Scientist: What is the target, and where does the binder sit?

Colleague: It is a gamma-glutamylcyclotransferase family protein from a Syntrophomonadaceae bacterium. The site combines hydrophobic and arginine side chains on helices with neighboring loops, one of them acidic. All structures and binding outcomes here are computational estimates, and none has been measured.

Scientist: The target sequence is MGELVFVYGTLMREQGNHRRFFQGNPEVEFVDEGVVEGLGLYKVAAGYPGAVREKGAFTRGEVFRVSRRVLRSLDLLEDEGDLYIRRKTQVRLQSGAMVEAWVYLWNRKPDPKTRVSEHEQPWCSSSPTGKRIL

The starting design, an 83-residue minibinder, is MSEEERRRAIREAIRIARELLRLVRERGMMLQVAYQLALLAMADMPRPLRRRVRDEIRRAAEESRDAEELLEEVIRIFERAGR

Here is the predicted structure of the unmutated complex.
């Protein structure tokens, strides 16, 4: 039994933190691609995004099933309680199913100039500097 | 958090990281698991320190080829945090 987590940044497959944090771990299973309606996506720091509640927006990402231990480690990786806040939300999977999953929401007011438009999603971690960010 | 509580959290993190390194050397460990466990080891540090330590661990994970290399650097990171 595991927890569902929707990720929209560096933990997605083919992104830098997926390889170093998720890939090959038997406590982590890819479920599907998905979309969360009502979330706007922003480049909140160099090389990584943050999502905030935003009417009319959506955020594309991926759903993983993770153990409780992995979820606790994600909270620490994302500095949950300060930089991000973890909340349950509804995700529309590519399969068509609706599931409830944890999402890390950015816990600051984003700069509107950093908005990632819906047609530019899913987000990509390859930054102009080449750094991989959480 | 008091200075005593901060020092205790750091000492405990070092103890945990050394045990993890021993386990890596004895039985092996995936890099991904070592990374997750290193983050859990710092959980009781006060938040400003914990955030800086997390950033250092993230950079170490980007530069490390395996769990042993990562945990060797993590121990150094925790030791610096305690000075």
């Amino acid at each position: 039994m595991g927890e569902l987590v929707f990720v929209y940044g560096t933990l997605m497959r083919e992104q830098g933190n997926h390889r170093r944090f998720f890939q090959g771990n038997p406590e982590v299973e890819f479920v599907d691609e998905g979309v969360v309606e009502g979330l706007g996506l922003y480049k909140v720091a160099a090389g990584y995004p943050g999502a905030v509640r935003e009417k009319g927006a959506f955020t594309r990402g991926e759903v993983f099933r993770v153990s409780r231990r992995v979820l606790r480690s994600l909270d620490l990786l994302e500095d949950e309680g300060d930089l991000y806040i973890r909340r349950k939300t509804q995700v529309r999977l590519q399969s068509g199913a609706m599931v409830e999953a944890w999402v890390y929401l950015w816990n600051r007011k984003p700069d509107p100039k950093t908005r990632v438009s819906e047609h530019e999603q899913p987000w990509c971690s390859s930054s102009p500097t080449g750094k991989r960010i959480l | 958090m008091s200075e005593e509580e901060r020092r205790r959290a750091i000492r405990e993190a070092i103890r945990i990281a050394r045990e993890l390194l021993r386990l890596v050397r004895e039985r092996g460990m995936m890099l991904q698991v070592a990374y997750q466990l290193a983050l859990l080891a710092m959980a009781d540090m006060p938040r400003p320190l914990r955030r800086r330590v997390r950033d250092e661990i993230r950079r170490a994970a980007e530069e490390s080829r395996d769990a042993e290399e990562l945990l060797e650097e993590v121990i150094r990171i925790f030791e610096r945090a305690g000075r």

How do they meet?

Colleague: The binder's second helix lays Tyr35, Leu39 and Leu40 across a patch formed by target Phe21, Leu76, Leu77 and their neighbors. Its third helix reaches target Asp79 through Arg47 and target Arg20 through Glu62. Each trial alters the binder and is compared with the incumbent, the best design so far.

Scientist: What happens with R54L and E62Y, both in the third helix?

Colleague: Predicted binding is stronger, and both carry forward. Leu54 still touches target Leu77, while binder Arg58 picks up the hydrogen bond to that residue's backbone. Tyr62 keeps the contact with target Arg20 and adds a hydrogen bond through its own backbone. Either substitution could be responsible.

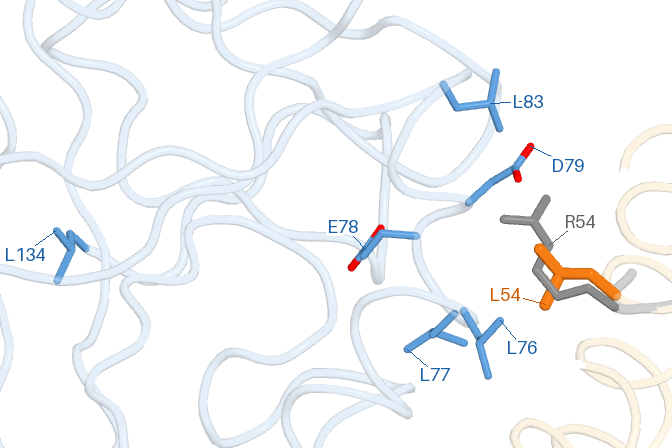
R54L near target Leu77 and Asp79, with the old side chain gray, the new one orange and target residues blue. These views use one predicted model apiece and draw its polar contacts as dashes; some don't hold up in repeat predictions, and the text doesn't count them.

Scientist: And L39F with Y62F?

Colleague: A large predicted loss, with no reliable binding arrangement. Leu39 nestles among target Phe21, Leu76 and Leu77, where a rigid ring may not fit. Position 62 loses its hydroxyl too, so the cause is uncertain.

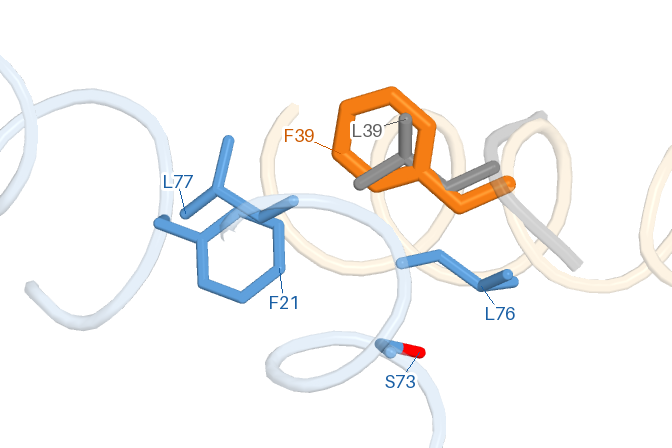
L39F beside target Phe21, Leu76 and Leu77.

Scientist: How about M42Y, R47K, R50W and Y62E?

Colleague: They are predicted to destabilize the complex greatly, leaving its geometry uncertain. Arg47 forms a salt bridge with target Asp79 and a hydrogen bond to the Glu80 backbone, which lysine may struggle to make at once. Two bulky rings near target Leu76 could also interfere.

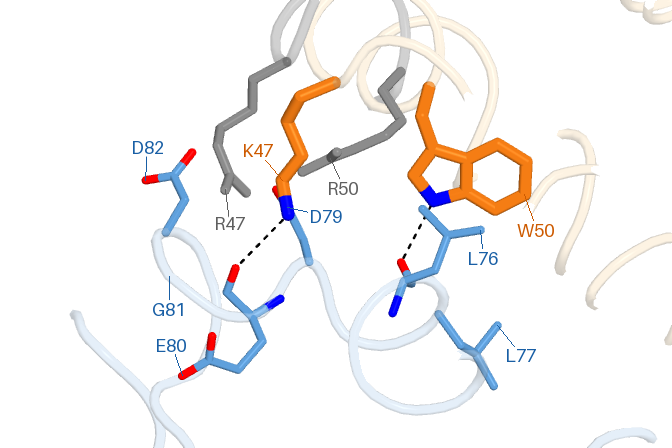
R47K and R50W near target Leu76, Asp79 and Glu80.

Scientist: What about Q36P in the second helix, with L54R?

Colleague: That is a predicted gain, and this becomes the incumbent. Pro36 keeps contact with target Phe21 but gives up glutamine's hydrogen bonds to Phe21 and Asn25. The backbone of binder Gln32 now bonds to Asn25, and Arg54 takes the Leu77 backbone over from Arg58. Proline usually strains helices, so the contacts don't readily explain the gain.

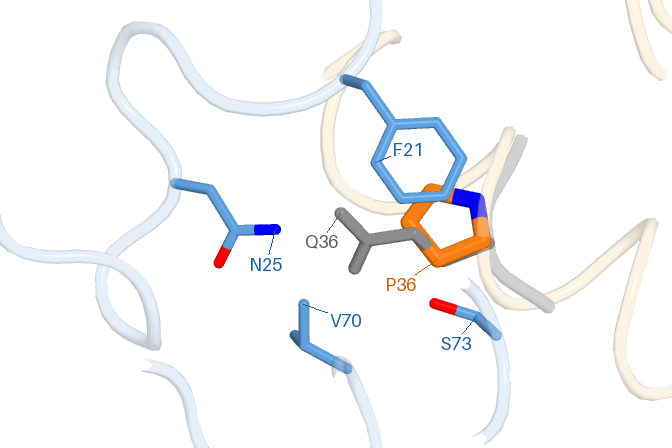
Q36P beside target Phe21 and Asn25.

Scientist: Next, L23E and Y62E?

Colleague: Predicted binding is essentially unchanged, so the incumbent stays. Position 23, in the first helix, has no persistent target contact. Glu62 still touches target Arg20 but loses Leu134, and binder Ala61 loses its backbone bond to Arg20. The tyrosine appears dispensable here.

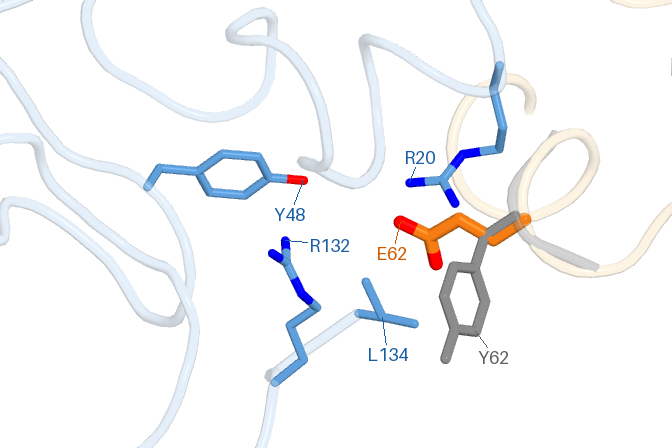
Y62E near target Arg20 and Leu134.

Scientist: What do Y35L, R51I, R54V and Y62I do?

Colleague: They weaken predicted binding. Leu35 retains tyrosine's partners, target Arg20 and Phe21. However, Ile51 cannot keep arginine's salt bridge to target Asp79, nor Val54 the hydrogen bond to the Leu77 backbone, and Ile62 loses target Leu134. The missing polar links are a plausible cause.

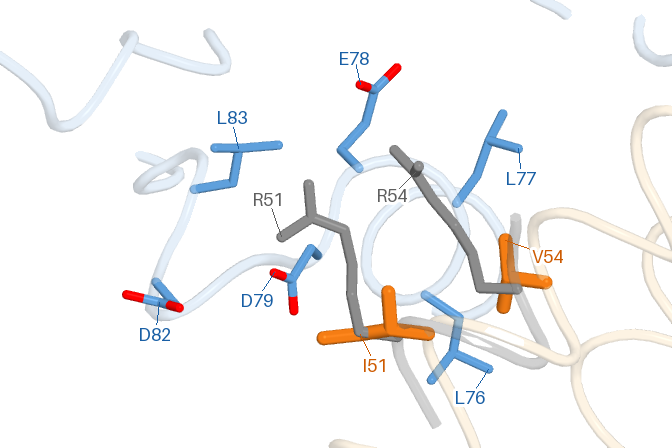
R51I and R54V near target Leu77, Asp79 and Leu83.

Scientist: And P36H, R47K, R51Y and A61R?

Colleague: Predicted binding is much weaker, and the binder has no dependable placement. Both arginines that pair with target Asp79 are replaced, while larger side chains arrive beside target Phe21 and Arg20, the latter bringing a like charge. Any of these could contribute.

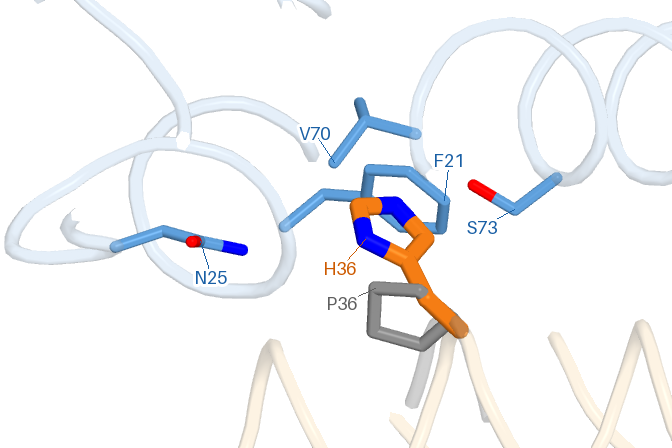
P36H near target Phe21 and Asn25, with the variant overlaid on the earlier design's pose.

Scientist: How do Q32E and L37K fare in the second helix?

Colleague: The predicted loss is large. Gln32 donates a hydrogen bond to the backbone of target Arg19, which charged glutamate cannot do, and its contacts with Phe21 and Gln23 vanish too. Lys37 puts a positive charge near target Arg69, where leucine makes an uncharged contact. Both look unfavorable.

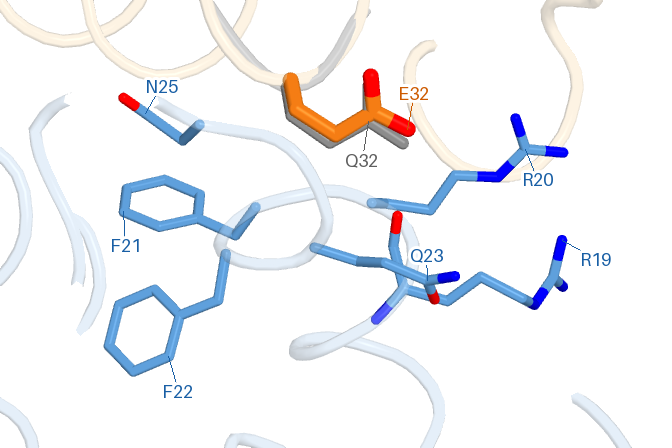
Q32E beside target Arg19, Arg20, Phe21 and Gln23.

Scientist: What about Q32W with R51L?

Colleague: The pair is predicted to destabilize the complex severely, and no clear docking emerges. Tryptophan may be too bulky for glutamine's niche by target Arg19 and Phe21, and leucine cannot form a salt bridge with Asp79.

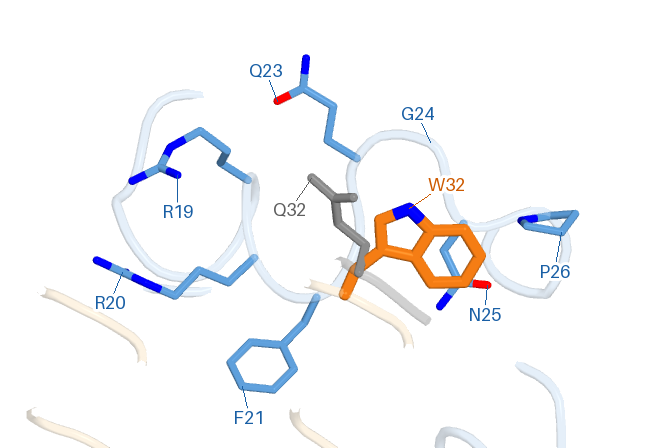
Q32W among target Arg19, Phe21 and Asn25.

Scientist: And L37W with L39K?

Colleague: Predicted binding is far weaker, without a trustworthy arrangement. Lys39 would push a charge into the target's hydrophobic patch, which is usually costly, though Trp37 might also crowd target Arg69.

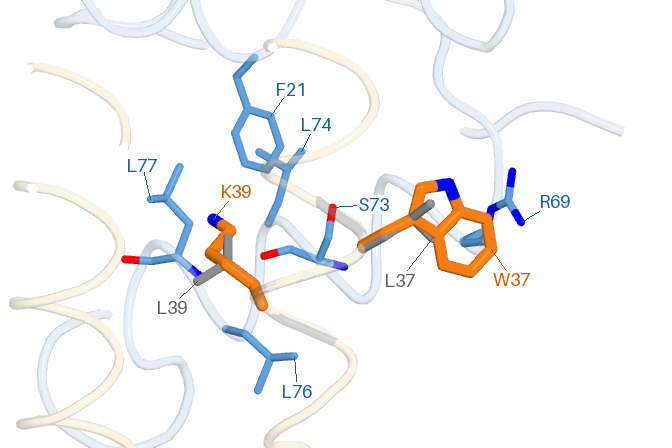
L39K and L37W near target Phe21, Arg69 and Leu77, with the variant overlaid on the earlier design's pose.

Scientist: What comes of L39M and R58L?

Colleague: A large predicted loss. Met39 touches target Leu76 but loses Phe21 and Leu77, while Leu58 keeps arginine's contact with Leu77. That suggests leucine's branched shape matters at 39, although neither substitution is isolated.

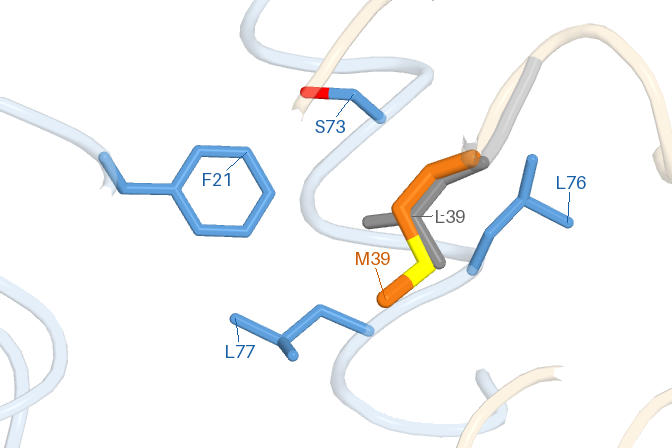
L39M beside target Phe21, Leu76 and Leu77.

Scientist: How about Q32M, L40Y, R47K and R58W?

Colleague: Predicted binding weakens sharply, and the binder's position is unresolved. Methionine lacks the amide that bonds to the target's Arg19 backbone, Tyr40 adds bulk against target Arg69 and Ser73, and Trp58 adds it near Leu77. With Arg47 replaced as well, no single cause stands out.

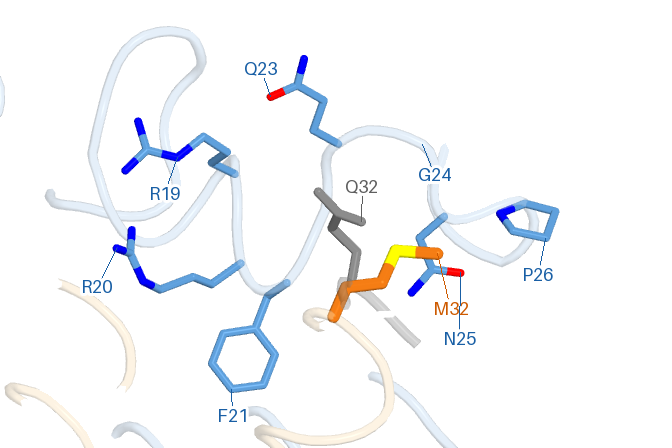
Q32M near target Arg19, Phe21 and Gln23.

Scientist: And the neighbors R50Y and R51T?

Colleague: They bring a large predicted loss. Tyr50 gains a hydrogen bond to the backbone of target Leu76, but Thr51 only grazes Asp79, losing the salt bridge. Binder Arg47 gains a salt bridge to target Asp82 and releases the Glu80 backbone. The new bonds apparently do not compensate.

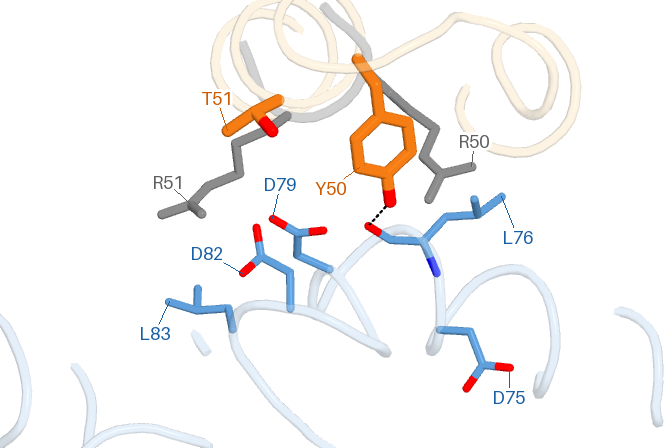
R50Y and R51T near target Leu76 and Asp79.

Scientist: What happens with L23E, M30I, R58Q and Y62E?

Colleague: They are predicted to stabilize the complex, and all four enter the incumbent. Glu62 now forms a salt bridge with target Arg20. Ile30, in a loop, touches target Gly24 as methionine does, and Gln58 largely withdraws from target Leu77, which binder Arg54 now lies against. Since L23E and Y62E alone make little predicted difference, M30I, R58Q or both probably matter, perhaps by helping that salt bridge form.

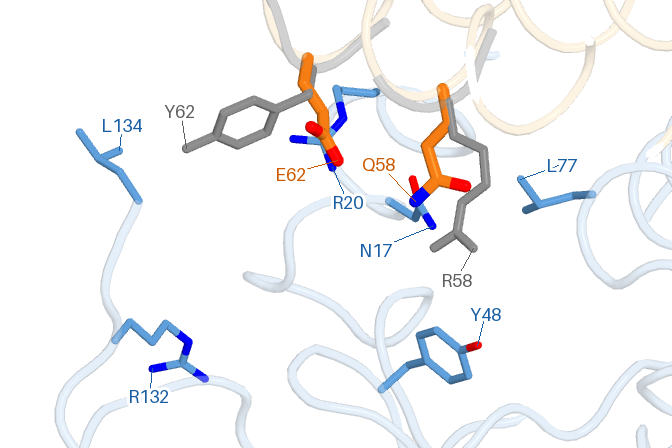
Y62E and R58Q near target Arg20 and Leu77.

Scientist: Next, L31V, L40E, R47D and R50I?

Colleague: Predicted binding is much weaker, with no credible docking. Asp47 would face target Asp79 and Asp82, turning attraction into repulsion. Glu40 might suit target Arg69 and Arg72 in charge, but sacrifices leucine's hydrophobic surface. The individual effects cannot be separated.

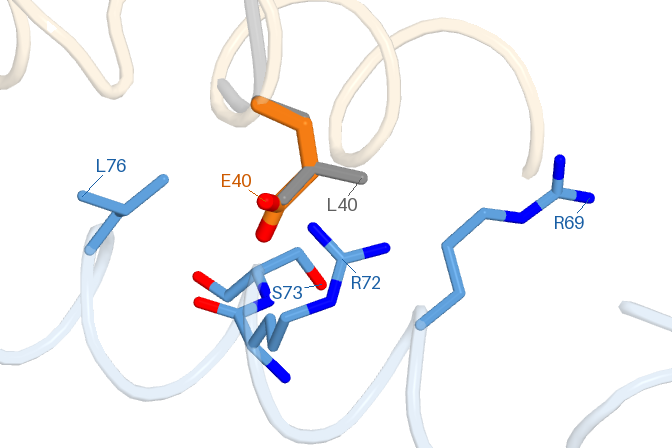
L40E near target Arg69, Arg72 and Ser73, with the variant overlaid on the earlier design's pose.

Scientist: And P36Q with Q58R?

Colleague: The predicted loss is large, and no placement is convincing. Both restore starting residues, near target Phe21 and Leu77 respectively. Pro36, Gln58 or both seem important in this background, but their sparse contacts don't explain why.

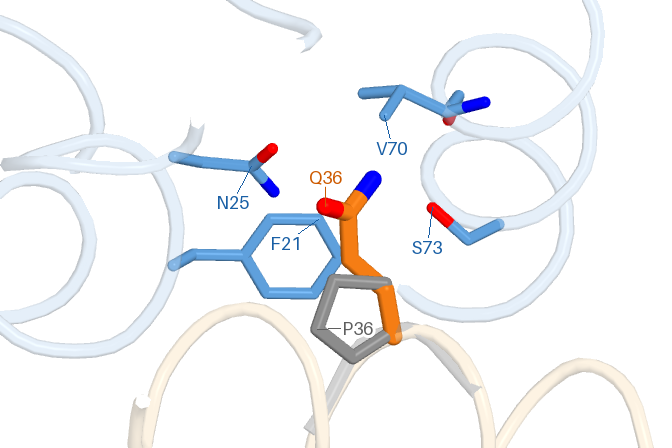
P36Q near target Phe21 and Asn25, with the variant overlaid on the earlier design's pose.

Scientist: What about V33T, Y35F, P36M and Q58L?

Colleague: There is no appreciable predicted change, so the incumbent remains. Phe35 keeps target Arg20 and Phe21, suggesting the hydroxyl is expendable. Met36 reaches beyond Phe21 to target Arg69, Val70 and Ser73, but the binder loses contacts at Ile30, Gln32 and Leu37, perhaps offsetting that. Thr33 and Leu58 hardly engage the target.

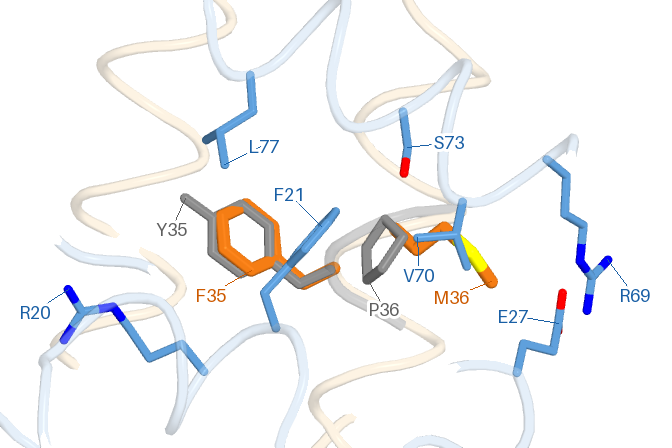
P36M and Y35F near target Arg20, Phe21 and Val70.

Scientist: And P36M with E62D?

Colleague: Predicted binding is weaker. Met36 again reaches target Arg69 and Val70, while Gln32's backbone bond to target Asn25 and Leu37's contact with Arg69 disappear. The shorter Asp62 keeps the salt bridge to target Arg20 but no longer lies against it. Glutamate's length may help, though the previous trial's other substitutions could have masked a cost of Met36.

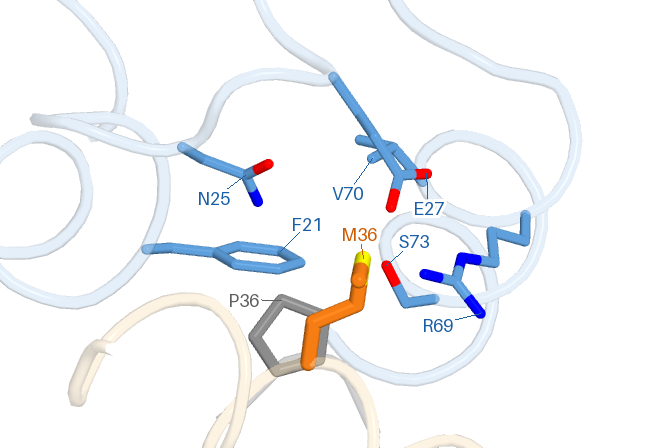
P36M beside target Phe21, Arg69 and Val70.

Scientist: What do L40M and Q58F give?

Colleague: A large predicted loss. Met40 retains target Arg69 and Ser73 but loses Arg72, while Phe58 settles against target Asn17. Either a poorer fit at 40 or the added ring could be responsible.

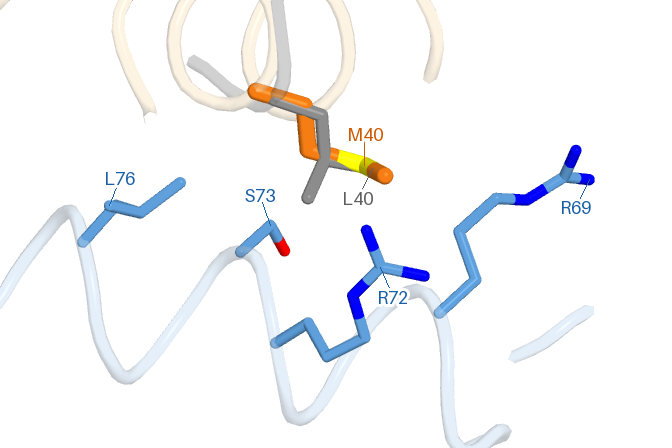
L40M beside target Arg69, Arg72 and Ser73.

Scientist: Which design is best overall?

Colleague: The incumbent from trial 14, with far stronger predicted binding than the start and a confidently modelled interface. Positions 54 and 62 are back to their original residues, leaving L23E, M30I, Q36P and R58Q.

Its sequence is MSEEERRRAIREAIRIARELLREVRERGMILQVAYPLALLAMADMPRPLRRRVRDEIQRAAEESRDAEELLEEVIRIFERAGR

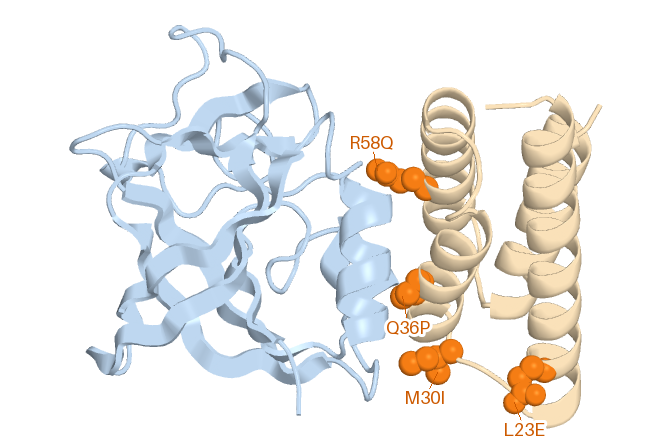
The final complex, with the target pale blue, the binder pale orange and side chains that differ from the start as orange spheres.

Scientist: So what does this target want from a binder?

Colleague: The predictions favor leucine at binder position 39, against target Phe21, Leu76 and Leu77, and at 40, against Arg69, Arg72 and Ser73. They favor Gln32 bonding to the target's Arg19 backbone, an aromatic ring at 35 and proline at 36 beside Phe21, and Ile30 together with Gln58.

Charges should complement the target: Arg47 and Arg51 by its acidic Asp79 loop, and Glu62 by its Arg20, with Arg54 bonding to its Leu77 backbone. Because the substitutions come in groups, these preferences are inferences. The predictions argue against bulk or charge at 39 and 40, losing the amide at 32, placing a positive charge near target Arg69, and removing the arginines that face the acidic loop.